Q: One side chain stands out at this site: a tryptophan on the target, met by two neighbouring residues in the first binding loop of the starting nanobody. The target is an antibiotic biosynthesis monooxygenase from Desulfobacteraceae, and the two chains are as follows.
Target sequence: MKISAVTVRVKKTFVNDFIEASKIHQADTVKEEGNLRFDFLQSLDDPTLFLFYEAYKSQADIEIHRKADSYRSWREAVDPWMSVPRVGVGYRAVAPDEGESFGYP
Starting nanobody sequence: EVQLQESGGGLVQAGGSLRLSCAASGSISSFFQTGWYRQAPGKQREVVAVILSSGTTDYVDSVKGRFTISRDNAKNTVYLQMNSLKPEDTAVYYCNVIALSPRIFVEWGKGTLVTVSS

Predicted structure:
């Protein structure tokens, strides 16, 4: 199982546009067989700051996601709106334990 | 299916002007965003200007005040007015369109060459 937290900061004028596009991206991503979780979160303190909390069954499933036309189209749409490059950090599940219960109920 | 065709590129002296056009085979009023990008030799493609369906525009800093993006929904055409051209503006210019619903979709044009001589 592969877990990551991806931080995105967007230009102020595109915050609502980023929310609209990324809600669609989230809905598409959770349909992928290898996806366990794809949460799209906005900071309470800074409306330009977002977090994607992601979990996949394997590294191969992340590669499938990154090659998908929907992912490429989302990146092309939102890249001009980002104020800084996105930052991804990988994690290991400590609790709850890895397995089928880690995803959505 | 949407096809995009850029035109208006060519050779121009520094300080000159060009107007690029991007004609769409379908309605552009339904797209969330239309944009102009450019790729100089040996460089990555970069955004130049975007215009959203709302009318909101954004530009890369190096072209602010010199370039203007606009659209004509009746003609299904997006324009880039390029004034005060510099040799560093030399690139292949591409337009694109972005739809969000029912799914995120991007389509690119084939590009038009702009050469700015000193």
């Amino acid at each position: 199982m592969k877990i990551s937290a991806v931080t995105v900061r967007v230009k102020k004028t595109f915050v609502n546009d980023f929310i609209e596009a990324s809600k669609i991206h989230q809905a598409d991503t959770v349909k992928e067989e290898g996806n366990l979780r794809f949460d799209f979160l906005q900071s309470l303190d800074d409306p330009t700051l977002f977090l994607f909390y992601e979990a996949y069954k394997s590294q191969a499933d992340i590669e499938i996601h990154r090659k998908a036309d929907s992912y490429r189209s989302w990146r092309e749409a939102v890249d001009p709106w980002m104020s800084v490059p996105r930052v991804g950090v990988g994690y290991r599940a400590v609790a709850p334990d890895e397995g089928e219960s880690f995803g959505y109920p | 299916e949407v096809q995009l065709q850029e035109s208006g590129g060519g050779l121009v002296q520094a300080g000159g002007s060009l107007r690029l056009s991007c004609a769409a085979s379908g309605s552009i009023s339904s797209f969330f965003q239309t944009g102009w990008y450019r790729q100089a030799p040996g460089k990555q493609r970069e955004v130049v200007a975007v215009i959203l369906s709302s009318g909101t525009t954004d530009y890369v800093d190096s072209v602010k005040g010199r370039f203007t993006i606009s659209r004509d929904n009746a003609k299904n055409t997006v324009y880039l007015q390029m004034n005060s051209l510099k040799p560093e503006d030399t690139a292949v210019y591409y337009c694109n369109v972005i739809a969000l619903s029912p799914r995120i979709f991007v389509e690119w044009g084939k590009g038009t060459l702009v050469t700015v001589s000193s």
What surrounds that tryptophan, and how does the nanobody meet it?

A: The tryptophan is Trp81, on a helical part of the target. Near it are Asp17, Glu20, Ala21 and Ile24, then Ser73, Trp74, Glu76, Ala77 and Pro80, with Lys11 and Phe14 in loops. The surface is mostly greasy, with a few charges. On the nanobody, numbered sequentially along its chain, Phe32 and Gln33 of CDR1 meet Trp81, and Gln33 also hydrogen-bonds to it. In CDR2, Leu52 touches Phe14 and Asp17, while Asp58 forms a salt bridge with Lys11. In CDR3, Leu100 lies on Glu20 and Ala21, and Ile104 sits among Ala21, Ile24, His25, Ser73 and Trp74. The structures and the binding outcomes discussed here all come from computation; none has been measured.

Q: Start with CDR3. Which direction does the predicted affinity move with Ile104→Phe + Phe105→His?

A: Downward. In the current lead, binder Ile104 fills a largely greasy spot between target Ile24 and Trp74, while Phe105 only grazes Ser73. The model gives no reliable placement for the new pair, so there are no new contacts to read. A flat, bulky ring may suit the space around residue 104 poorly, but the two mutations arrive together and neither can be blamed alone. The lead is unchanged.

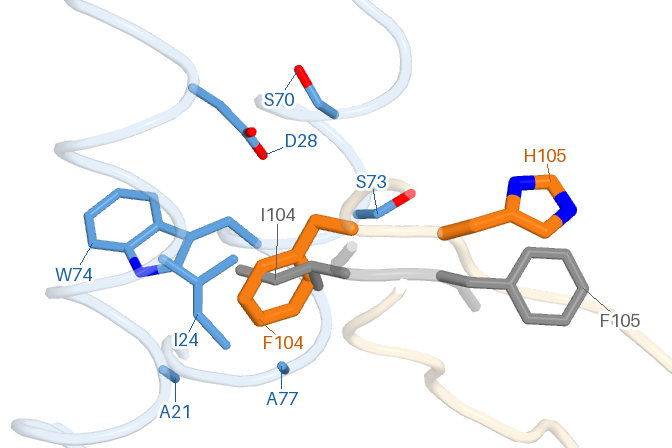
Ile104→Phe and Phe105→His on the binder, with the old side chains gray, the new ones orange and target residues including Ala21, Ile24, Ser73 and Trp74 blue. In every panel, a dashed line is a polar contact in that particular model; the text follows the consensus of the predictions, so the two can differ.

Q: Does predicted binding survive Thr56→Ser + Ile104→Tyr intact? The first mutation is in CDR2, the second in CDR3.

A: No, it weakens greatly. Thr56 has no lasting contact with the target beforehand, whereas Ile104 has its full set around Ile24 and Trp74. The variant's pose is too uncertain to show what replaces them. Tyrosine brings both bulk and a polar hydroxyl to a mostly greasy spot, a plausible cause, though the pairing leaves it unproven. The starting design remains the lead.

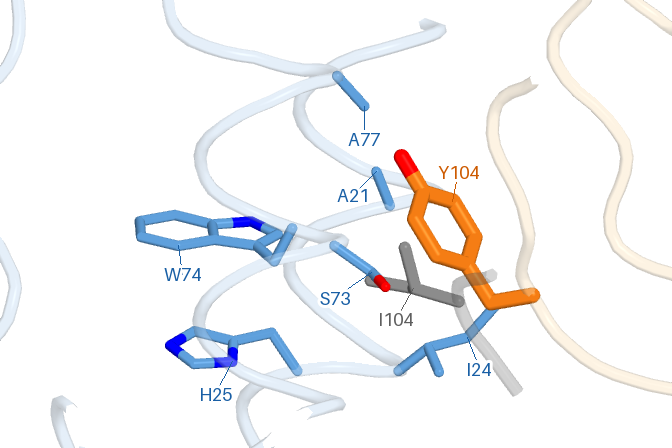
Ile104→Tyr on the binder, near target residues Ala21, Ile24, His25, Ser73 and Trp74.

Q: If the Ser101→Ile + Ile104→Met variant were made, would it be expected to lose grip on the target?

A: No, its predicted grip stays about the same. Residue 101 touches nothing on the target before or after. Met104 keeps Ile24, Ser73 and Trp74 but gives up Ala21 and His25. Elsewhere, Ile98 gains contact with Glu76 and Leu100 with Ile24, while Trp108 loses its hydrogen bond to Glu76. Methionine is greasy and flexible like the spot's other tenant, isoleucine, is greasy, which may be why the swap is tolerated. The variant is not carried forward.

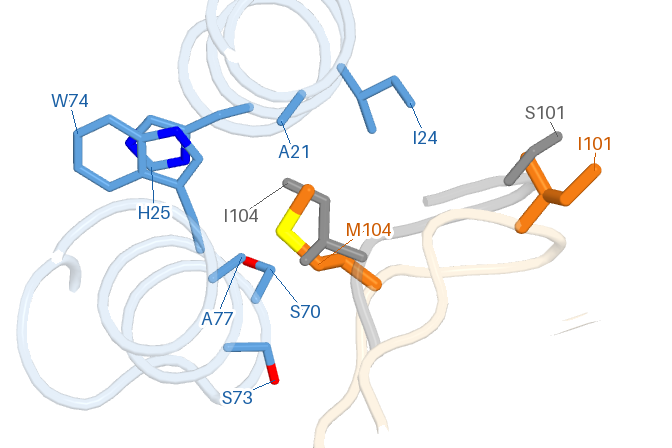
Ser101→Ile and Ile104→Met on the binder, with target residues including Ile24, Ser73 and Trp74.

Q: Now CDR1, where Phe32 touches Asp17 and Trp81. Would swapping the current lead for the Phe32→Leu variant improve our predicted hit against the target?

A: Yes, a plain improvement in the predictions. Leu32 touches the same two target residues, Asp17 and Trp81, that Phe32 does. The only listed change is a loss: Leu52 no longer reaches Asp17. The contacts therefore don't explain the gain; they show only that a smaller, non-aromatic greasy side chain can still cover Trp81. Leu32 is carried forward in the new current lead.

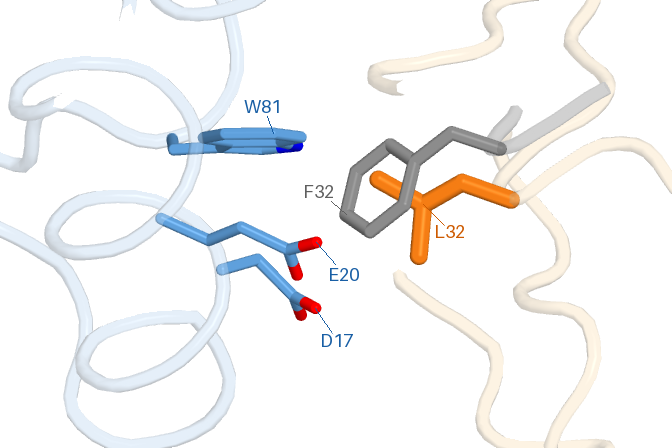
Phe32→Leu on the binder, beside target residues Asp17, Glu20 and Trp81.

Q: If we swap in the Leu100→Val variant, is the binder predicted to hold onto the target any differently? Leu100 is the CDR3 residue lying on Glu20 and Ala21.

A: Yes, it loses hold by a large margin. No dependable pose comes with valine, so the fate of the Glu20 and Ala21 contacts is unknown. Valine is greasy too, but shorter, and it may not fill the space that leucine does. Leu100 stays.

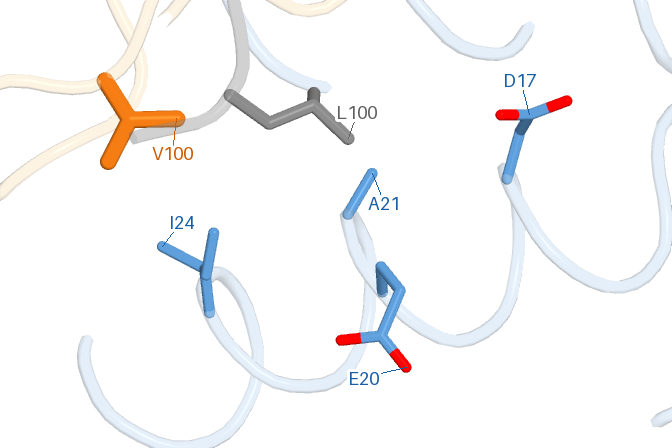
Leu100→Val on the binder, facing target residues Glu20, Ala21 and Ile24.

Q: Which direction does the predicted affinity move with Leu100→Asp, at the same position?

A: Downward, and far. Again the modelled placement can't be trusted, so the reason has to come from chemistry. Aspartate replaces a greasy side chain with a negative charge, next to the target's own negative Glu20 and the small, nonpolar Ala21. Repulsion and the loss of greasy contact both probably count against it. The lead still has Leu100.

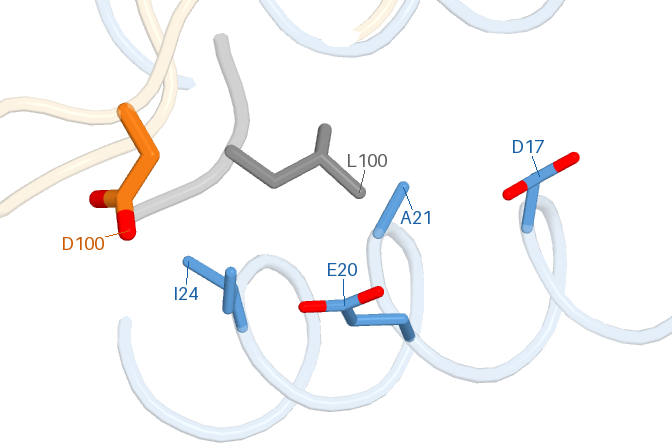
Leu100→Asp, with the variant laid onto the earlier design's pose, near target residues Asp17, Glu20, Ala21 and Ile24.

Q: Does predicted binding survive Arg103→Ser intact? This CDR3 arginine has no lasting contact with the target.

A: Yes, about intact. Ser103 just grazes Ile24, and Leu32 loses its contact with Asp17 while keeping Trp81. Since the arginine was not holding anything on the target, removing its charge probably costs little. The result offers no advantage, so Arg103 remains in the current lead.

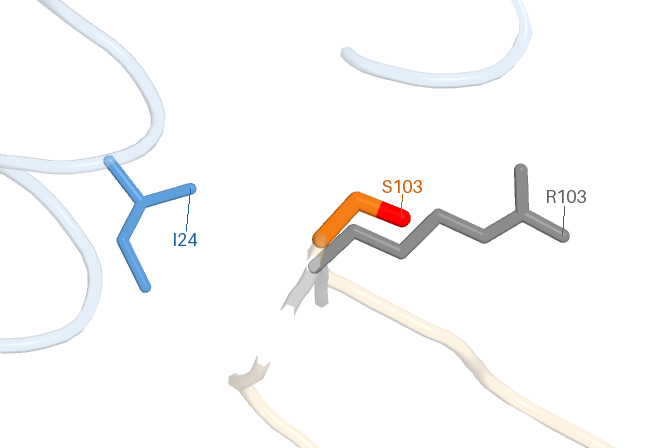
Arg103→Ser on the binder, with target residue Ile24.

Q: If the Leu100→Phe variant were made, would it be expected to lose grip on the target?

A: Yes, its predicted grip would loosen greatly. Phenylalanine is as greasy as leucine, so greasiness alone is not enough at this position. Its larger, rigid ring may not fit against Glu20 and Ala21 as leucine does, but without a reliable pose that remains a guess. The lead does not change.

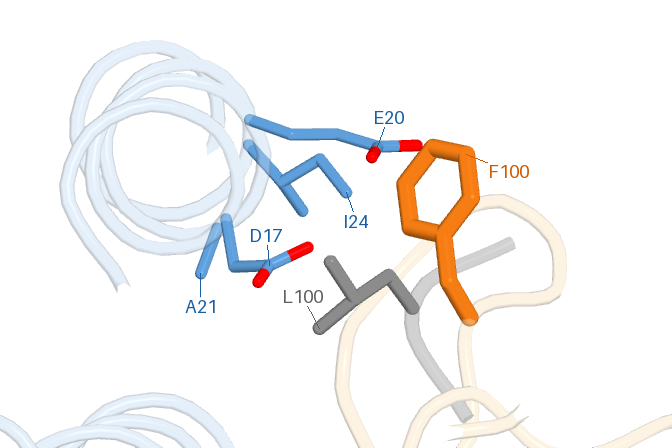
Leu100→Phe, with the variant laid onto the earlier design's pose, near target residues Glu20, Ala21 and Ile24.

Q: Back to CDR2, where Leu52 now rests on Phe14 alone. Would swapping the current lead for the Leu52→Met variant improve our predicted hit against the target?

A: Yes, a plain improvement is predicted. Met52 keeps Phe14 and adds Trp81, while Leu32 drops Asp17 but stays on Trp81. Methionine's longer, flexible greasy chain probably lets it span the two aromatic residues. The new current lead carries Leu32 and Met52.

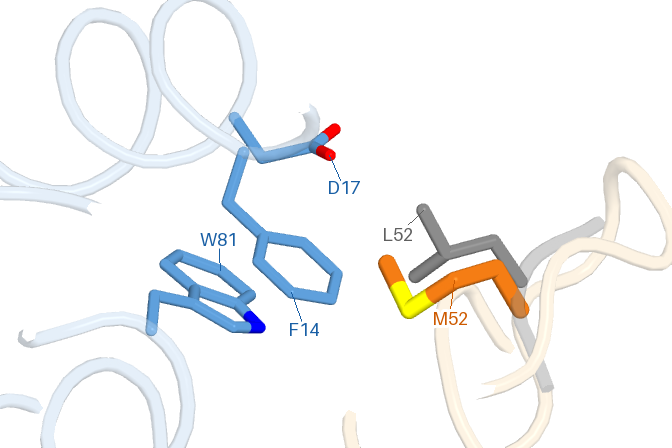
Leu52→Met on the binder, with target residues Phe14, Asp17 and Trp81.

Q: If we swap in the Leu100→Trp variant, is the binder predicted to hold onto the target any differently?

A: Yes, it loses a great deal of hold, even though its contacts multiply. Trp100 touches Glu20, Ala21, Ile24, Ala77 and Trp81. Gln33 now rests on Trp81, Met52 on Asp17 and Thr56 on Phe14. Against that, Leu32 loses Trp81 and Ile104 loses Ala21. The large side chain seems to buy its contacts by disturbing its neighbours, so a longer contact list need not mean a better predicted binder. Leu100 stays in the lead.

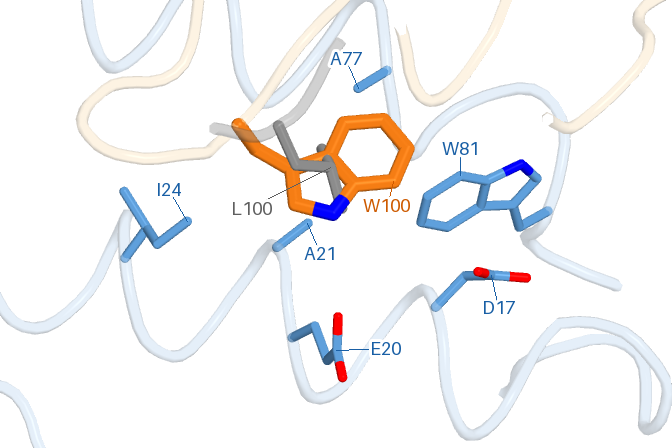
Leu100→Trp on the binder, with target residues Glu20, Ala21, Ile24, Ala77 and Trp81.

Q: Which direction does the predicted affinity move with Asp58→Gly? This is the CDR2 residue paired with Lys11.

A: Downward, by a large amount. Asp58 forms a salt bridge with the target's Lys11 and also lies against Phe14. Glycine, with no side chain, keeps neither contact, and the one gain, Met52 touching Asp17, does not make up for them. Leaving the positive charge of Lys11 without its partner is the likely cost. Asp58 remains.

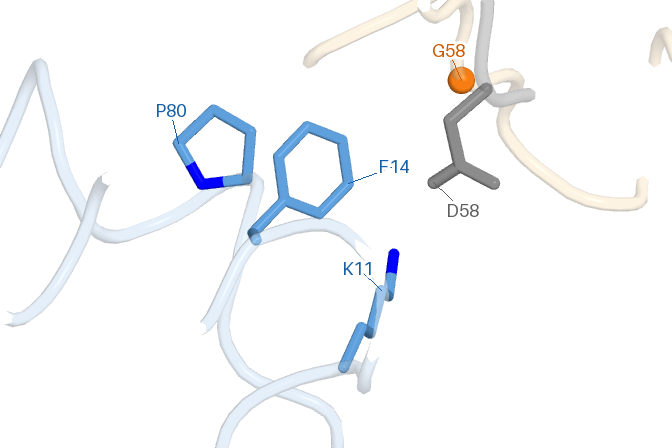
Asp58→Gly on the binder, near target residues Lys11, Phe14 and Pro80.

Q: Does predicted binding survive Val50→Trp + Leu100→Trp intact? Val50 is in CDR2 and lies on Pro80.

A: No, it weakens greatly. Neither tryptophan is placed with any confidence, so the new contacts are unknown. Leu100→Trp alone is already predicted to be far worse, which could account for the whole drop. That makes this variant nearly silent about Val50→Trp. The lead keeps both Val50 and Leu100.

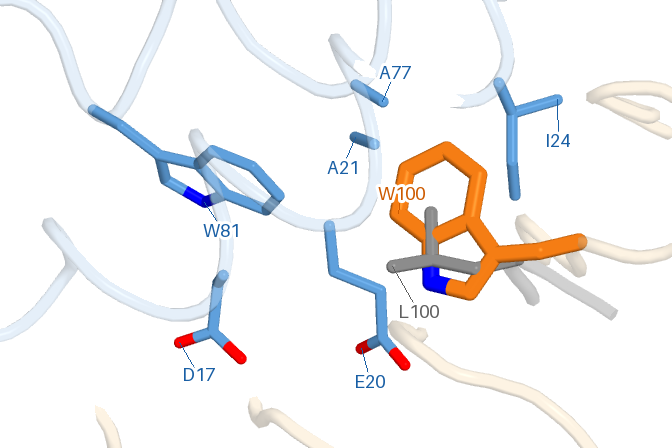
Leu100→Trp on the binder, with target residues including Glu20, Ala21, Ile24 and Trp81.

Q: If the Leu100→Tyr variant were made, would it be expected to lose grip on the target?

A: Yes, its predicted grip would loosen, plainly though less than with the other replacements at this position. Tyr100 keeps Glu20 and Ala21 and adds Ile24. Gln33 gains Trp81, Met52 gains Asp17 and Thr56 gains Phe14, with no contact listed as lost. The contacts alone would suggest a gain, so they don't explain the result. Leu100 is retained.

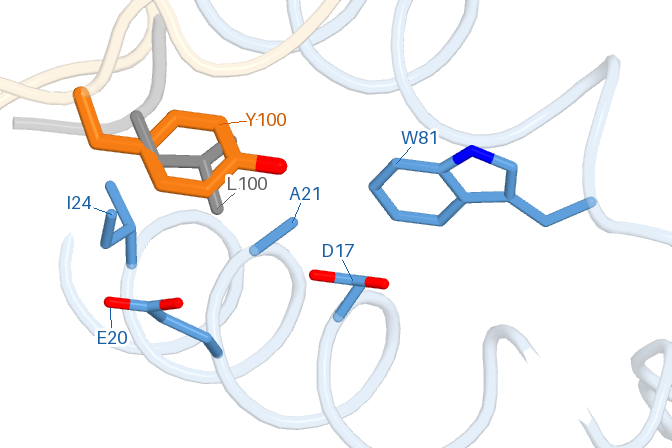
Leu100→Tyr on the binder, with target residues Glu20, Ala21, Ile24 and Trp81.

Q: Would swapping the current lead for the Met52→Ile + Ile104→Tyr variant improve our predicted hit against the target?

A: No, a severe setback is predicted. Met52 had linked Phe14 and Trp81, and Ile104 had touched Ala21, Ile24, Ser73 and Trp74; the variant's pose is too unsure to say what survives. Tyr104 now appears in two pairs with large predicted losses, which fits the idea that a bulky polar ring is unwelcome there. Still, the effect of Met52→Ile is not isolated. Neither mutation is kept.

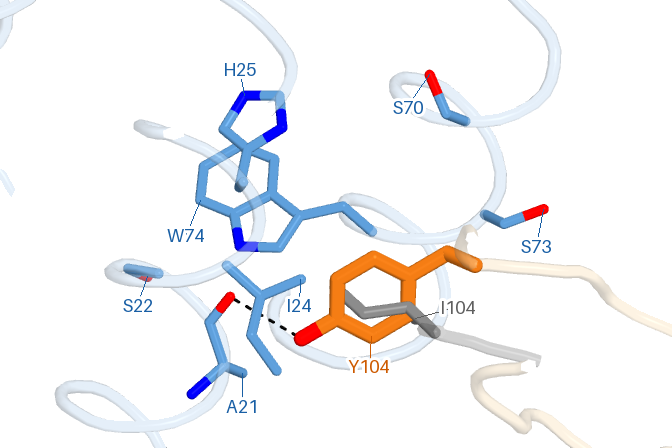
Ile104→Tyr on the binder, near target residues Ala21, Ile24, Ser73 and Trp74.

Q: If we swap in the Leu32→Ala variant, is the binder predicted to hold onto the target any differently?

A: Yes, it loses hold, by a plain margin. Leu32 rests on Trp81, and alanine is too small to keep that contact. Leu100 picks up Trp81 instead, but this does not rescue the prediction. The lost greasy surface over Trp81 is the likely reason, and Leu32 stays.

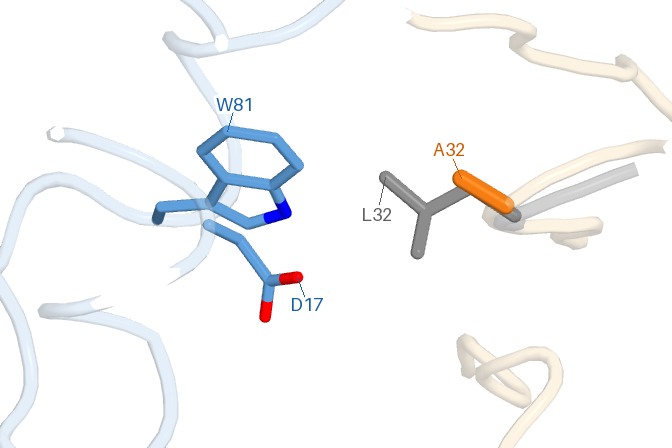
Leu32→Ala on the binder, beside target residues Asp17 and Trp81.

Q: Which direction does the predicted affinity move with Leu32→His + Ile104→Val?

A: Nowhere much; it stays about level. His32 hydrogen-bonds to Asp17 and touches both Asp17 and Trp81. Val104 keeps Ala21, Ile24 and Ser73 but loses Trp74, and Gln33 gains contact with Trp81. The polar contact with Asp17 may offset something lost elsewhere, but the pair can't be separated. The current lead stands.

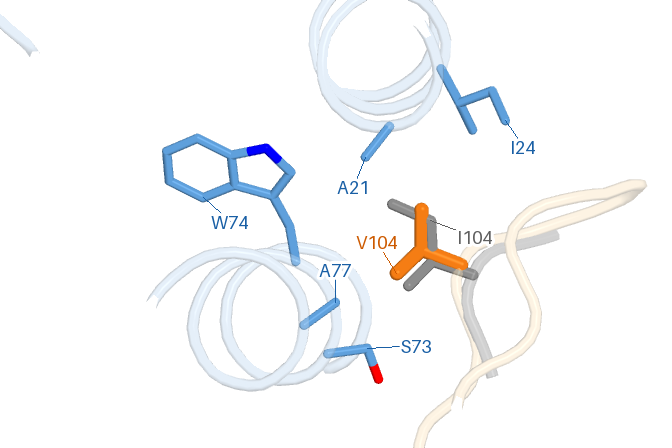
Ile104→Val on the binder, with target residues Ala21, Ile24, Ser73 and Trp74.

Q: Does predicted binding survive Thr56→Ile + Ser101→Gly intact? Neither original residue, one in CDR2 and one in CDR3, has a lasting contact with the target.

A: Yes, and it improves by a large margin. Yet Ile56 still makes no lasting contact and Gly101 merely grazes Ile24. The clearest change is next door, where Leu100 adds Ile24 to Glu20 and Ala21. That seems too little to explain so large a gain, and the credit can't be divided between the two mutations. Both are carried forward in the new current lead.

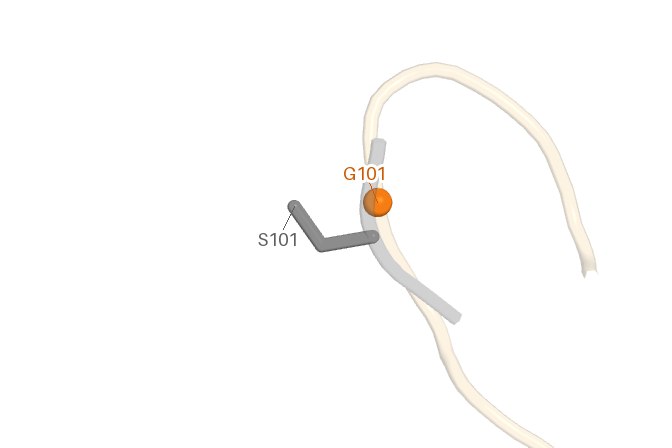
Ser101→Gly on the binder, with no target residue close enough to be drawn.

Q: If the Ile98→Val + Ala99→Met variant were made, would it be expected to lose grip on the target? Ile98 is the CDR3 residue on Ala77.

A: No, its predicted grip stays about the same. Val98 keeps Ala77, and Met99, like Ala99, has no lasting contact. Gln33 gains Trp81, Met52 gains Asp17 and Ile56 gains Phe14, yet the prediction does not rise. Valine and isoleucine are similar greasy side chains, which fits the small effect. The lead is not replaced.

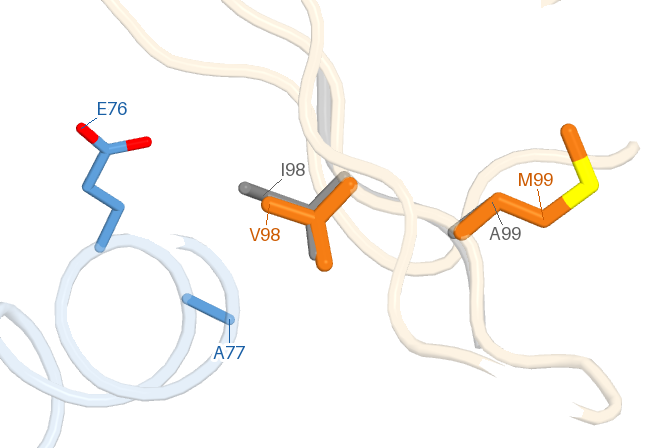
Ile98→Val and Ala99→Met on the binder, near target residues Glu76 and Ala77.

Q: Which design is the overall best, then?

A: It is the lead carrying Phe32→Leu, Leu52→Met, Thr56→Ile and Ser101→Gly, predicted to bind far better than the starting nanobody.
Best design sequence: EVQLQESGGGLVQAGGSLRLSCAASGSISSFLQTGWYRQAPGKQREVVAVIMSSGITDYVDSVKGRFTISRDNAKNTVYLQMNSLKPEDTAVYYCNVIALGPRIFVEWGKGTLVTVSS

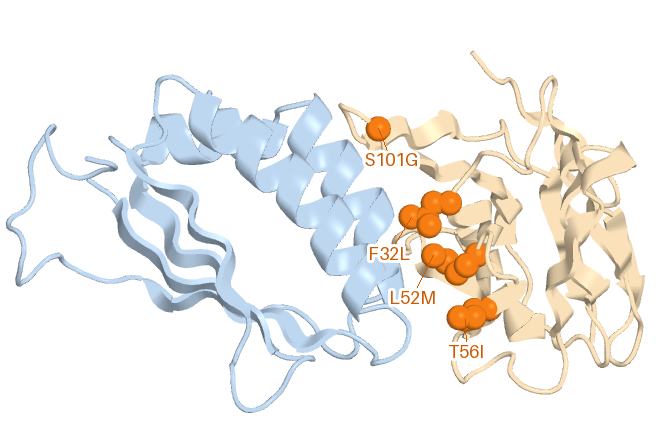
The whole complex, with the target pale blue, the binder pale orange and the side chains that differ from the start shown as orange spheres.

Q: What does this target want from a binder?

A: The predictions favor a greasy surface of well-chosen sizes, anchored by charge at its edge. Position 100 is the strictest: leucine, against Glu20, Ala21 and Ile24, outperforms valine, aspartate, phenylalanine, tryptophan and tyrosine, so avoid changing it. Position 58 calls for a negative charge to pair with Lys11; glycine there is costly.

Around Trp81, position 32 favors leucine over phenylalanine or alanine, while histidine is tested only alongside another mutation. Position 52 favors methionine, which reaches both Phe14 and Trp81. Position 104 suits a compact or flexible greasy side chain facing Ile24 and Ser73. Phenylalanine and tyrosine look risky there, though each was tested only in a pair.

Isoleucine at 56 with glycine at 101 is favored as a pair, for reasons the contacts leave open. Gln33 on Trp81, Val47 and Val50 on Pro80, and Val106 and Trp108 near Glu76 also help form the modelled interface, but no variant tests any of them alone. Above all, extra contacts are no guarantee: tryptophan and tyrosine at 100 both add them, and both are predicted to bind worse.